# Side-chain replacements in a nanobody against a 2Fe-2S ferredoxin

A site built mostly from loops poses a mixed chemical problem: exposed backbone groups need hydrogen-bond partners, while charged and nonpolar side chains lie close together and call for different neighbours. The target here, a 2Fe-2S ferredoxin from Reichenbachiellaceae, presented such a surface to a nanobody (VHH). All structures and changes in binding described below were predicted by computation, and none was measured.

Target sequence: MPLVTVKNLHSKTIHCKSKTEKLLSILLEEVDWMHACGGKGRCTTCTAEIVSGEASLGEITEAEKRFINLGKLKSGARLACQAVVTGDVTVQVPESYKLPHQDYSK

Starting nanobody: QVQLVESGGGLVQPGGSLRLSCVASGFTYSPYYTHIMGWFRQAPGKEREGLSRINIDGSGYTSYSDSVKGRFTISRDNAKNTVYLQMNSLKPEDTAVYYCARLEIELDTGTLYMYWGQGTQVTVSS

Computed backbone of the complex, before any changes:
Amino acid sequence: MPLVTVKNLHSKTIHCKSKTEKLLSILLEEVDWMHACGGKGRCTTCTAEIVSGEASLGEITEAEKRFINLGKLKSGARLACQAVVTGDVTVQVPESYKLPHQDYSK
Amino acid sequence: QVQLVESGGGLVQPGGSLRLSCVASGFTYSPYYTHIMGWFRQAPGKEREGLSRINIDGSGYTSYSDSVKGRFTISRDNAKNTVYLQMNSLKPEDTAVYYCARLEIELDTGTLYMYWGQGTQVTVSS
Repeated sequence: MPLVTVKNLHSKTIHCKSKTEKLLSILLEEVDWMHACGGKGRCTTCTAEIVSGEASLGEITEAEKRFINLGKLKSGARLACQAVVTGDVTVQVPESYKLPHQDYSK
Repeated sequence: QVQLVESGGGLVQPGGSLRLSCVASGFTYSPYYTHIMGWFRQAPGKEREGLSRINIDGSGYTSYSDSVKGRFTISRDNAKNTVYLQMNSLKPEDTAVYYCARLEIELDTGTLYMYWGQGTQVTVSS
């Protein structure tokens, strides 16, 4: 089963229950992750920067293309509510979306 | 004119309880916006610390810092535009000015706006 590692949360590793889960659902099992629109692809607050394993996240969705076109979703990042985890991936929380009540590492 | 107003602070003995309220006014409901509410605190000489947040949408998702998890509970009453922080088992180290904050999200644009209340003092002392 895929492993999701969050580099700047002390390299916390989360085991996926299947190969069809959204990245946001996996993250929320064990860490806090911003998702102001409720995971509907209508905001960028769930952005994850991809450290490795980008090929394991499925295709860019139409919602993600919209934010890319607006300049709000950078190359090398995905919306966690849109990306389906099919293999091992390492992500990190973007600096601008760090939650003040959560302890982050390098 | 948008505004967040905290209330319910005061002096309480260690082990006691307080319930803070944050009333939002001047924010217009719109299907093109959503928001998250949160509670923060700042003790003298320390950086502002995030404590808890709640999504206002139907999910009601909540989260807490480790320092308050199990003792503090965030909740909402959308009909009153009010968010609460129930604080139990208070300790002297909980002494701080408590602030509510609102992160307003303009949907489909990626634009965010942050708003803060003025704060309410909580003092936990014998």

Residues were numbered sequentially along each chain, without an antibody numbering scheme. Each variant was made from the running best and compared with it.

## CDR2 beside target Leu28 and His35

Y61N, in the binder's CDR2 loop, weakened the modelled interaction. Tyr61 had rested against target Leu28, Asp32 and His35 and hydrogen-bonded to Asp32, whereas asparagine made only a hydrogen bond to His35. Contacts elsewhere were both gained and lost, but the missing aromatic surface was a likely cause.

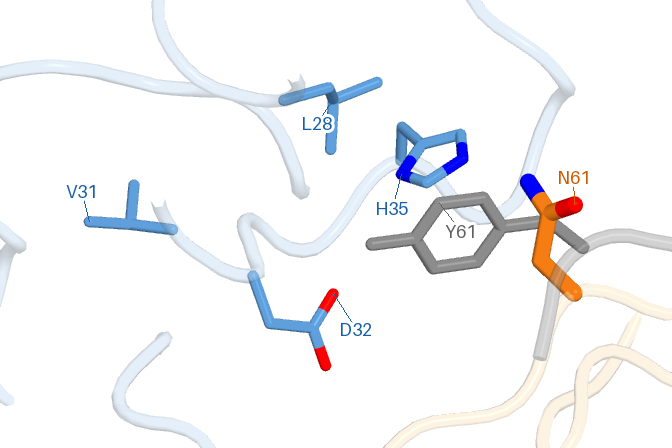
Y61N beside target Leu28, Asp32 and His35, with the old side chain in gray, the new one in orange and target residues in blue. Here and below, any dashes link polar atoms that lie close in one sampled model; some don't hold up in repeat predictions, and the text doesn't count them.

## CDR3 and the target surface around Arg42 and Thr45

I105F ranked worse than the starting design. Isoleucine had packed against target Ala36, and phenylalanine reached both Ala36 and Thr45. Binder Leu112 lost its own contact with Thr45, so the larger ring may have displaced a neighbour, although binder Thr34 and Leu103 gained packing.

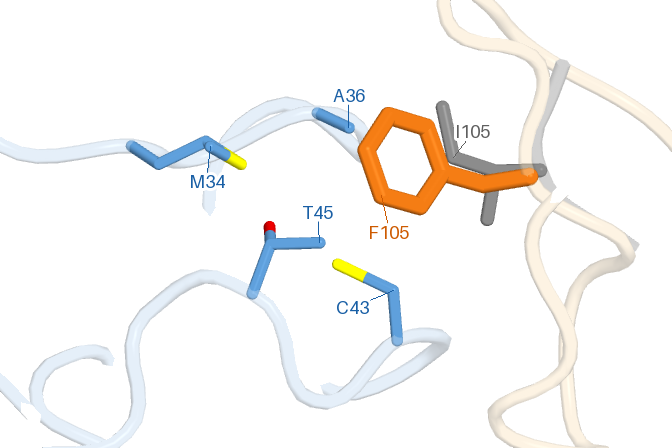
I105F with target Met34, Ala36 and Thr45.

The predicted effect of G110K was strongly negative. Gly110 had only grazed target Thr44, Phe67 and Lys72, and with lysine the binder could not be placed reliably. Plausibly there was no room for a long, positive side chain, or the loop needed a backbone shape that glycine adopts easily.

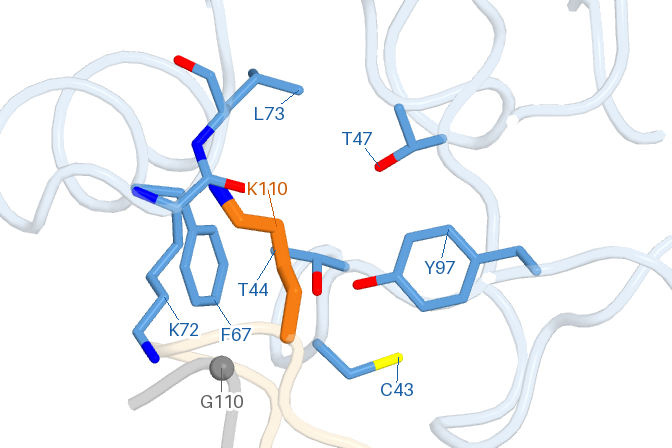
G110K laid onto the earlier pose, near target Thr44, Phe67 and Lys72.

D108V ranked far worse. Asp108 had engaged target Arg42 through a salt bridge, packing and a hydrogen bond between the two backbones. The valine variant gave no dependable binding arrangement, suggesting that the charge pair had helped to anchor CDR3.

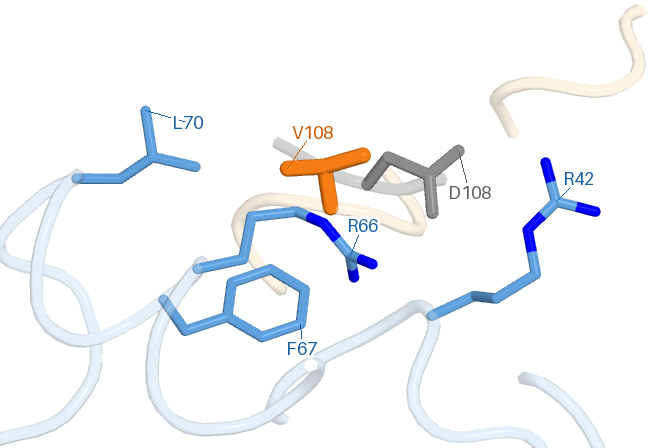
D108V laid onto the earlier pose, near target Arg42, Phe67 and Leu70.

T109S left the ranking essentially unchanged and was not kept. Threonine and serine both made only glancing contact with target Phe67, Leu70 and Lys72, so the methyl group that distinguishes them seemed to contribute little.

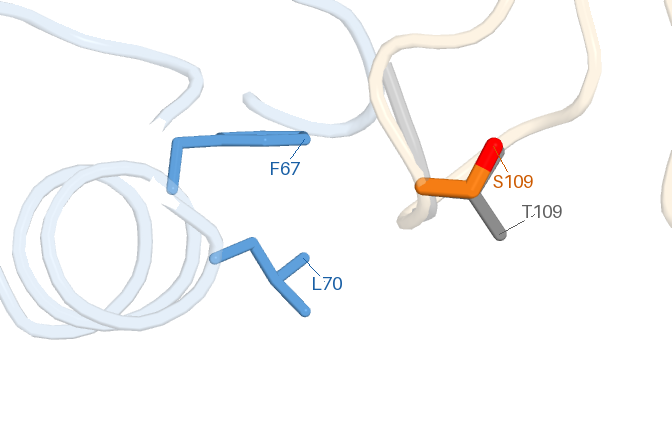
T109S with target Phe67 and Leu70.

With D108Q, the modelled interaction became much weaker. Glutamine lost all of aspartate's contacts with target Arg42, including the backbone hydrogen bond, and merely brushed Phe67 and Leu70. New packing elsewhere, on target Met34 and Ala36, did not compensate. A polar but neutral side chain was apparently insufficient.

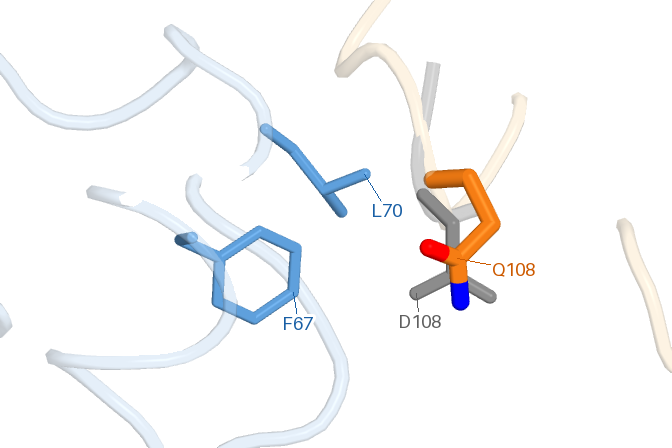
D108Q near target Phe67 and Leu70, with the old binder laid onto the new pose.

D108E also ranked far worse, despite retaining the charge. Glutamate formed a salt bridge with target Lys72 instead of Arg42, and the binder shifted, losing the hydrogen bond from its Asn55 to the backbone of target His35. Together, the replacements at position 108 suggested that pairing with Arg42 required both the charge and the short reach of aspartate.

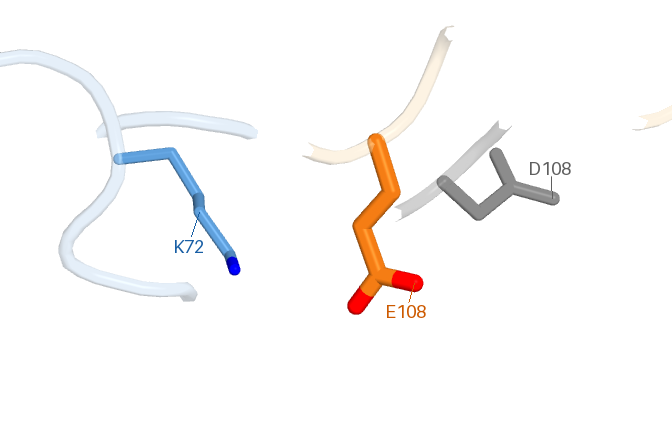
D108E near target Lys72, with the old binder laid onto the new pose.

L112E strengthened the modelled interaction and became the running best. Leucine had packed against target Thr45, while glutamate lay against Tyr97 and hydrogen-bonded to it. Glutamate can offer its methylene groups to an aromatic ring and its carboxylate to a hydroxyl, a combination that probably suited this tyrosine.

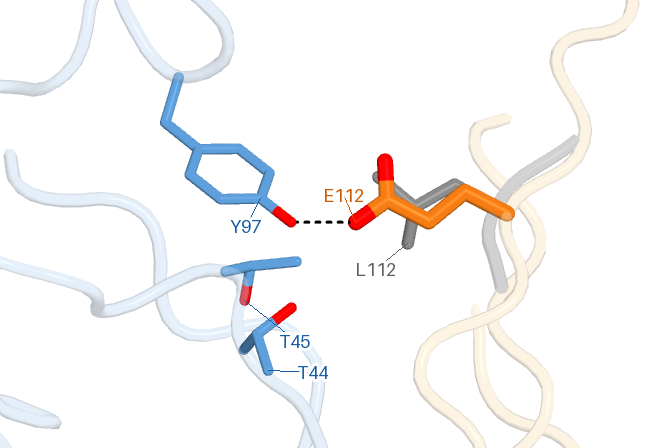
L112E with target Thr44, Thr45 and Tyr97.

On that background, L107I had a strongly negative predicted effect. Both isomers packed against target Arg42, so the contacts did not explain the difference. Isoleucine branches closer to the backbone, which might have strained the loop next to binder Asp108.

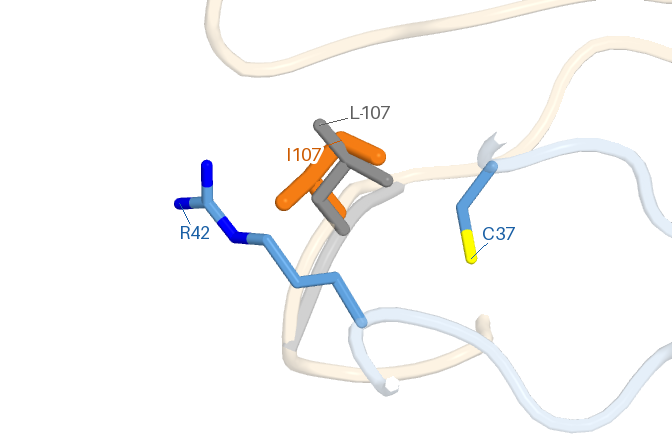
L107I with target Cys37 and Arg42.

L107V ranked worse than the running best. Valine likewise preserved the packing against target Arg42, again leaving no clear cause in the contacts. It shares isoleucine's early branch point, consistent with a preference for the shape of leucine over nonpolar character alone.

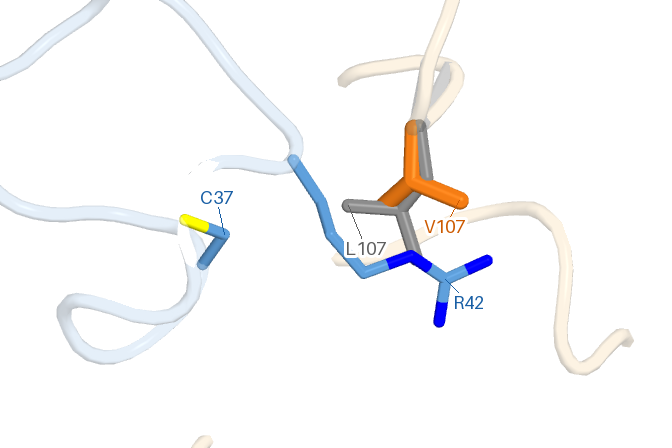
L107V with target Cys37 and Arg42.

E112Q made the modelled interaction much weaker. Glutamine gave up target Tyr97 for a hydrogen bond to the backbone of Lys98. The binder moved, its Ile36 leaving target Ala36 and its Asn55 losing hydrogen bonding to target His35, while new packing formed elsewhere. Since glutamine and glutamate are nearly equal in size, the carboxylate was probably what mattered.

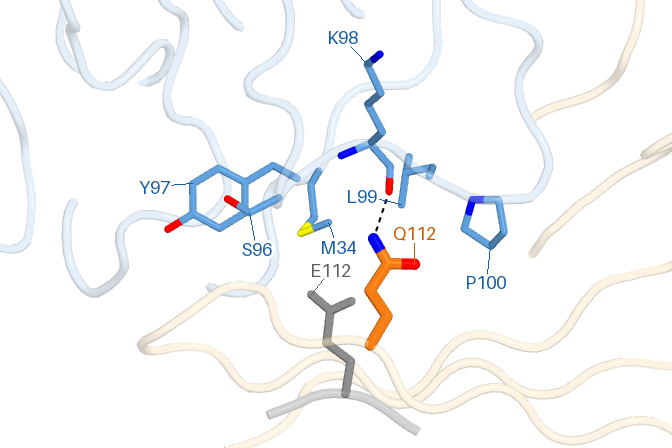
E112Q near target Tyr97 and Lys98, with the old binder laid onto the new pose.

## CDR2 and the target loop around Asp32

R53S ranked better and was carried forward alongside L112E. Arg53 had formed a salt bridge with target Asp32, hydrogen-bonded to the Trp33 backbone and packed against Leu99 and His101, whereas serine scarcely reached His101. Binder Tyr61 also lost its packing on Asp32, but binder Ile36 and Ser63 gained packing on target Met34 and His101, respectively. Arginine's contacts may not have repaid the cost of confining and desolvating a large, charged side chain.

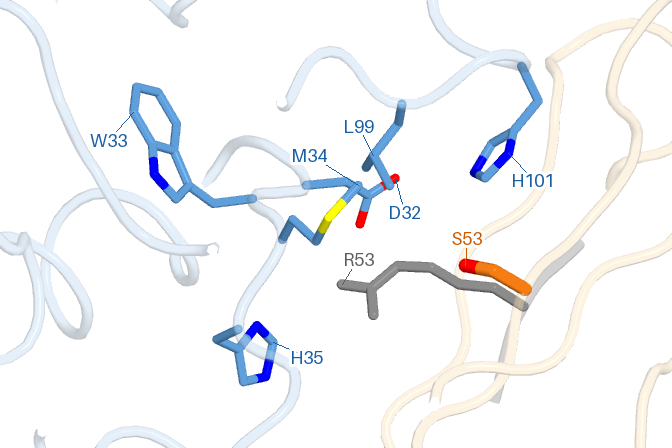
R53S with target Asp32, Trp33, Leu99 and His101.

The predicted effect of I56G was positive, making L112E+R53S+I56G the running best. Neither isoleucine nor glycine kept a consistent contact with the target, so the benefit was presumably indirect. Binder Thr34 gained packing on target Cys37 while binder Ile105 left target Ala36, perhaps because a more flexible CDR2 let the neighbouring loops settle differently.

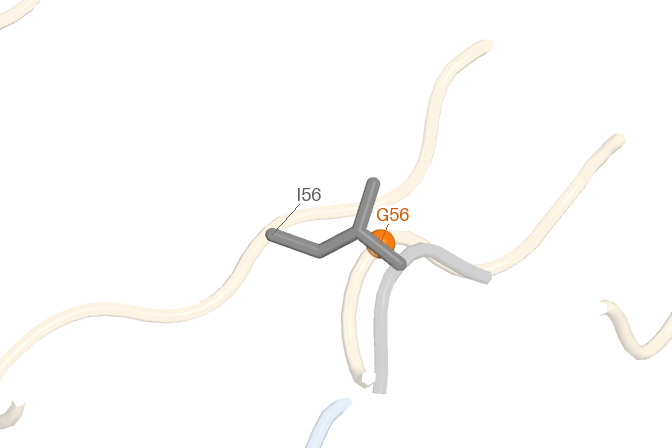
I56G, with no target residue close enough to be drawn.

S53R, which restored the arginine, ranked far worse. In place of serine's marginal contact, the salt bridge to target Asp32 returned, along with the bond to the Trp33 backbone and the packing on Leu99 and His101. Binder Ser63, however, no longer packed against His101. Serine was thus favored with either isoleucine or glycine at position 56, possibly because arginine crowded this region.

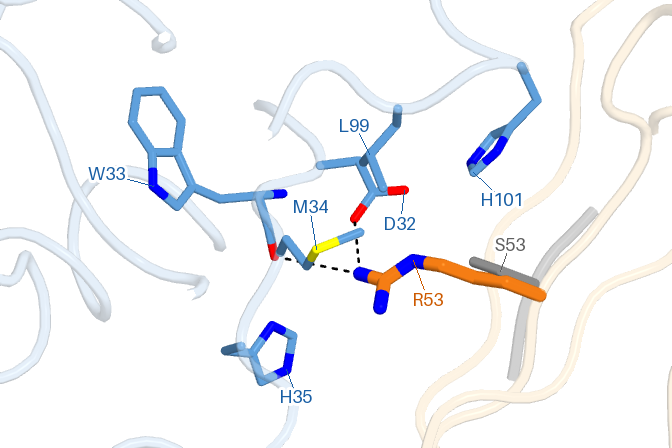
S53R with target Asp32, Trp33, Leu99 and His101.

Y61V greatly weakened the modelled interaction. Tyrosine had covered target Leu28 and His35 and hydrogen-bonded to Asp32, while valine only skimmed His35. Neither a small polar nor a small nonpolar residue had matched tyrosine, which pointed to a need for its reach, with ring and hydroxyl both plausibly contributing.

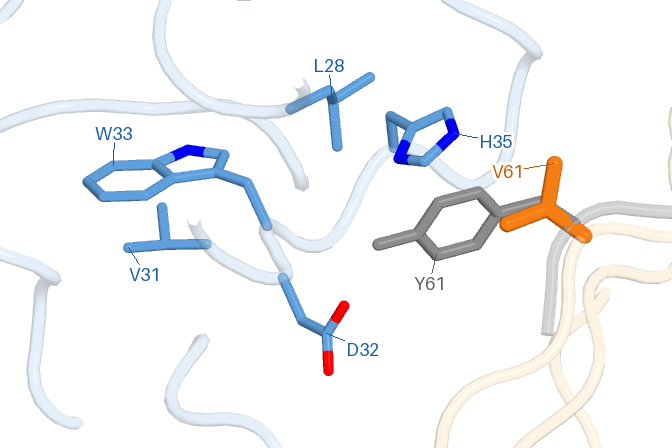
Y61V with target Leu28, Asp32 and His35.

## CDR3 at target Tyr97 and CDR1 at target Met34

E112N had a negative predicted effect. The shorter, neutral asparagine hardly reached target Tyr97, losing both the hydrogen bond and the packing that glutamate had supplied. Among other small rearrangements, binder Thr34 left target Cys37. As with glutamine, an amide seemed a poor substitute for the carboxylate.

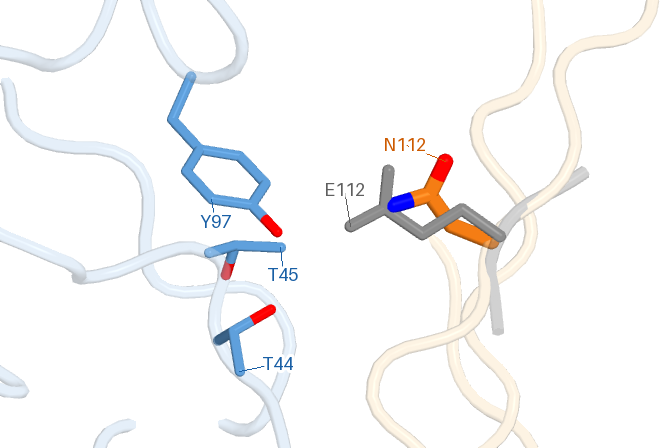
E112N with target Thr44, Thr45 and Tyr97.

I36V, in CDR1, ranked worse. Isoleucine had spanned target Met34 and Ala36, and valine, smaller by one carbon, retained only Ala36. The lost nonpolar contact with methionine was the simplest explanation.

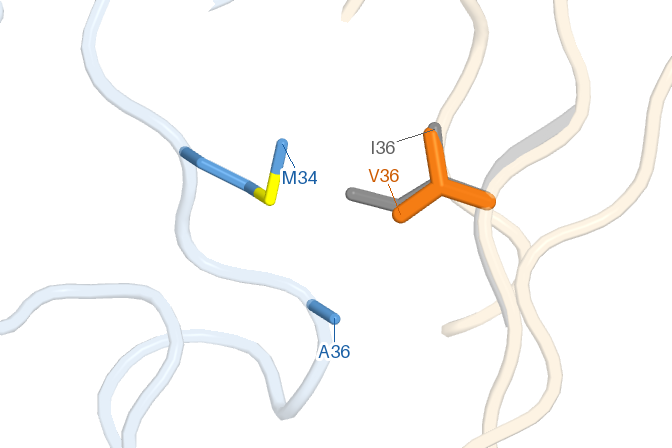
I36V with target Met34 and Ala36.

## The interface as a whole

The best design overall was L112E+R53S+I56G. It ranked far better than the starting nanobody, and its interface was predicted with confidence.

Final nanobody: QVQLVESGGGLVQPGGSLRLSCVASGFTYSPYYTHIMGWFRQAPGKEREGLSSINGDGSGYTSYSDSVKGRFTISRDNAKNTVYLQMNSLKPEDTAVYYCARLEIELDTGTEYMYWGQGTQVTVSS

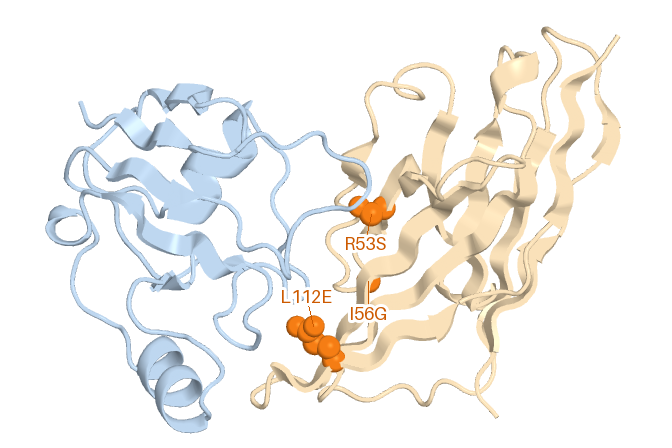
The final complex, with the target in pale blue, the binder in pale orange and the side chains that differ from the start as orange spheres.

The predictions favored a binder that combined hydrogen bonds to the target's loop backbone with closely fitted packing. Binder Thr34, Asn55 and Asp57 bonded to the backbones of target Ala36, His35 and Gly38, respectively, while binder Ile36 covered target Met34 and Ala36. In the framework, Phe40 met target Pro100, Ser63 bridged target Asp32 and His101, and Ser65 lay against His101.

In CDR2, the preference was for tyrosine at 61, reaching target Leu28, Asp32 and His35, together with a small serine at 53 and glycine at 56. In CDR3, it was for leucine at 107 and aspartate at 108 against target Arg42, glycine at 110, and glutamate at 112 against target Tyr97. Position 109 accepted either threonine or serine.

The predictions argued against arginine at 53, phenylalanine at 105, lysine at 110 and smaller side chains at 36 or 61. They also disfavored seemingly conservative replacements that moved the branch at 107, lengthened the acid at 108 or removed the charge at 108 or 112.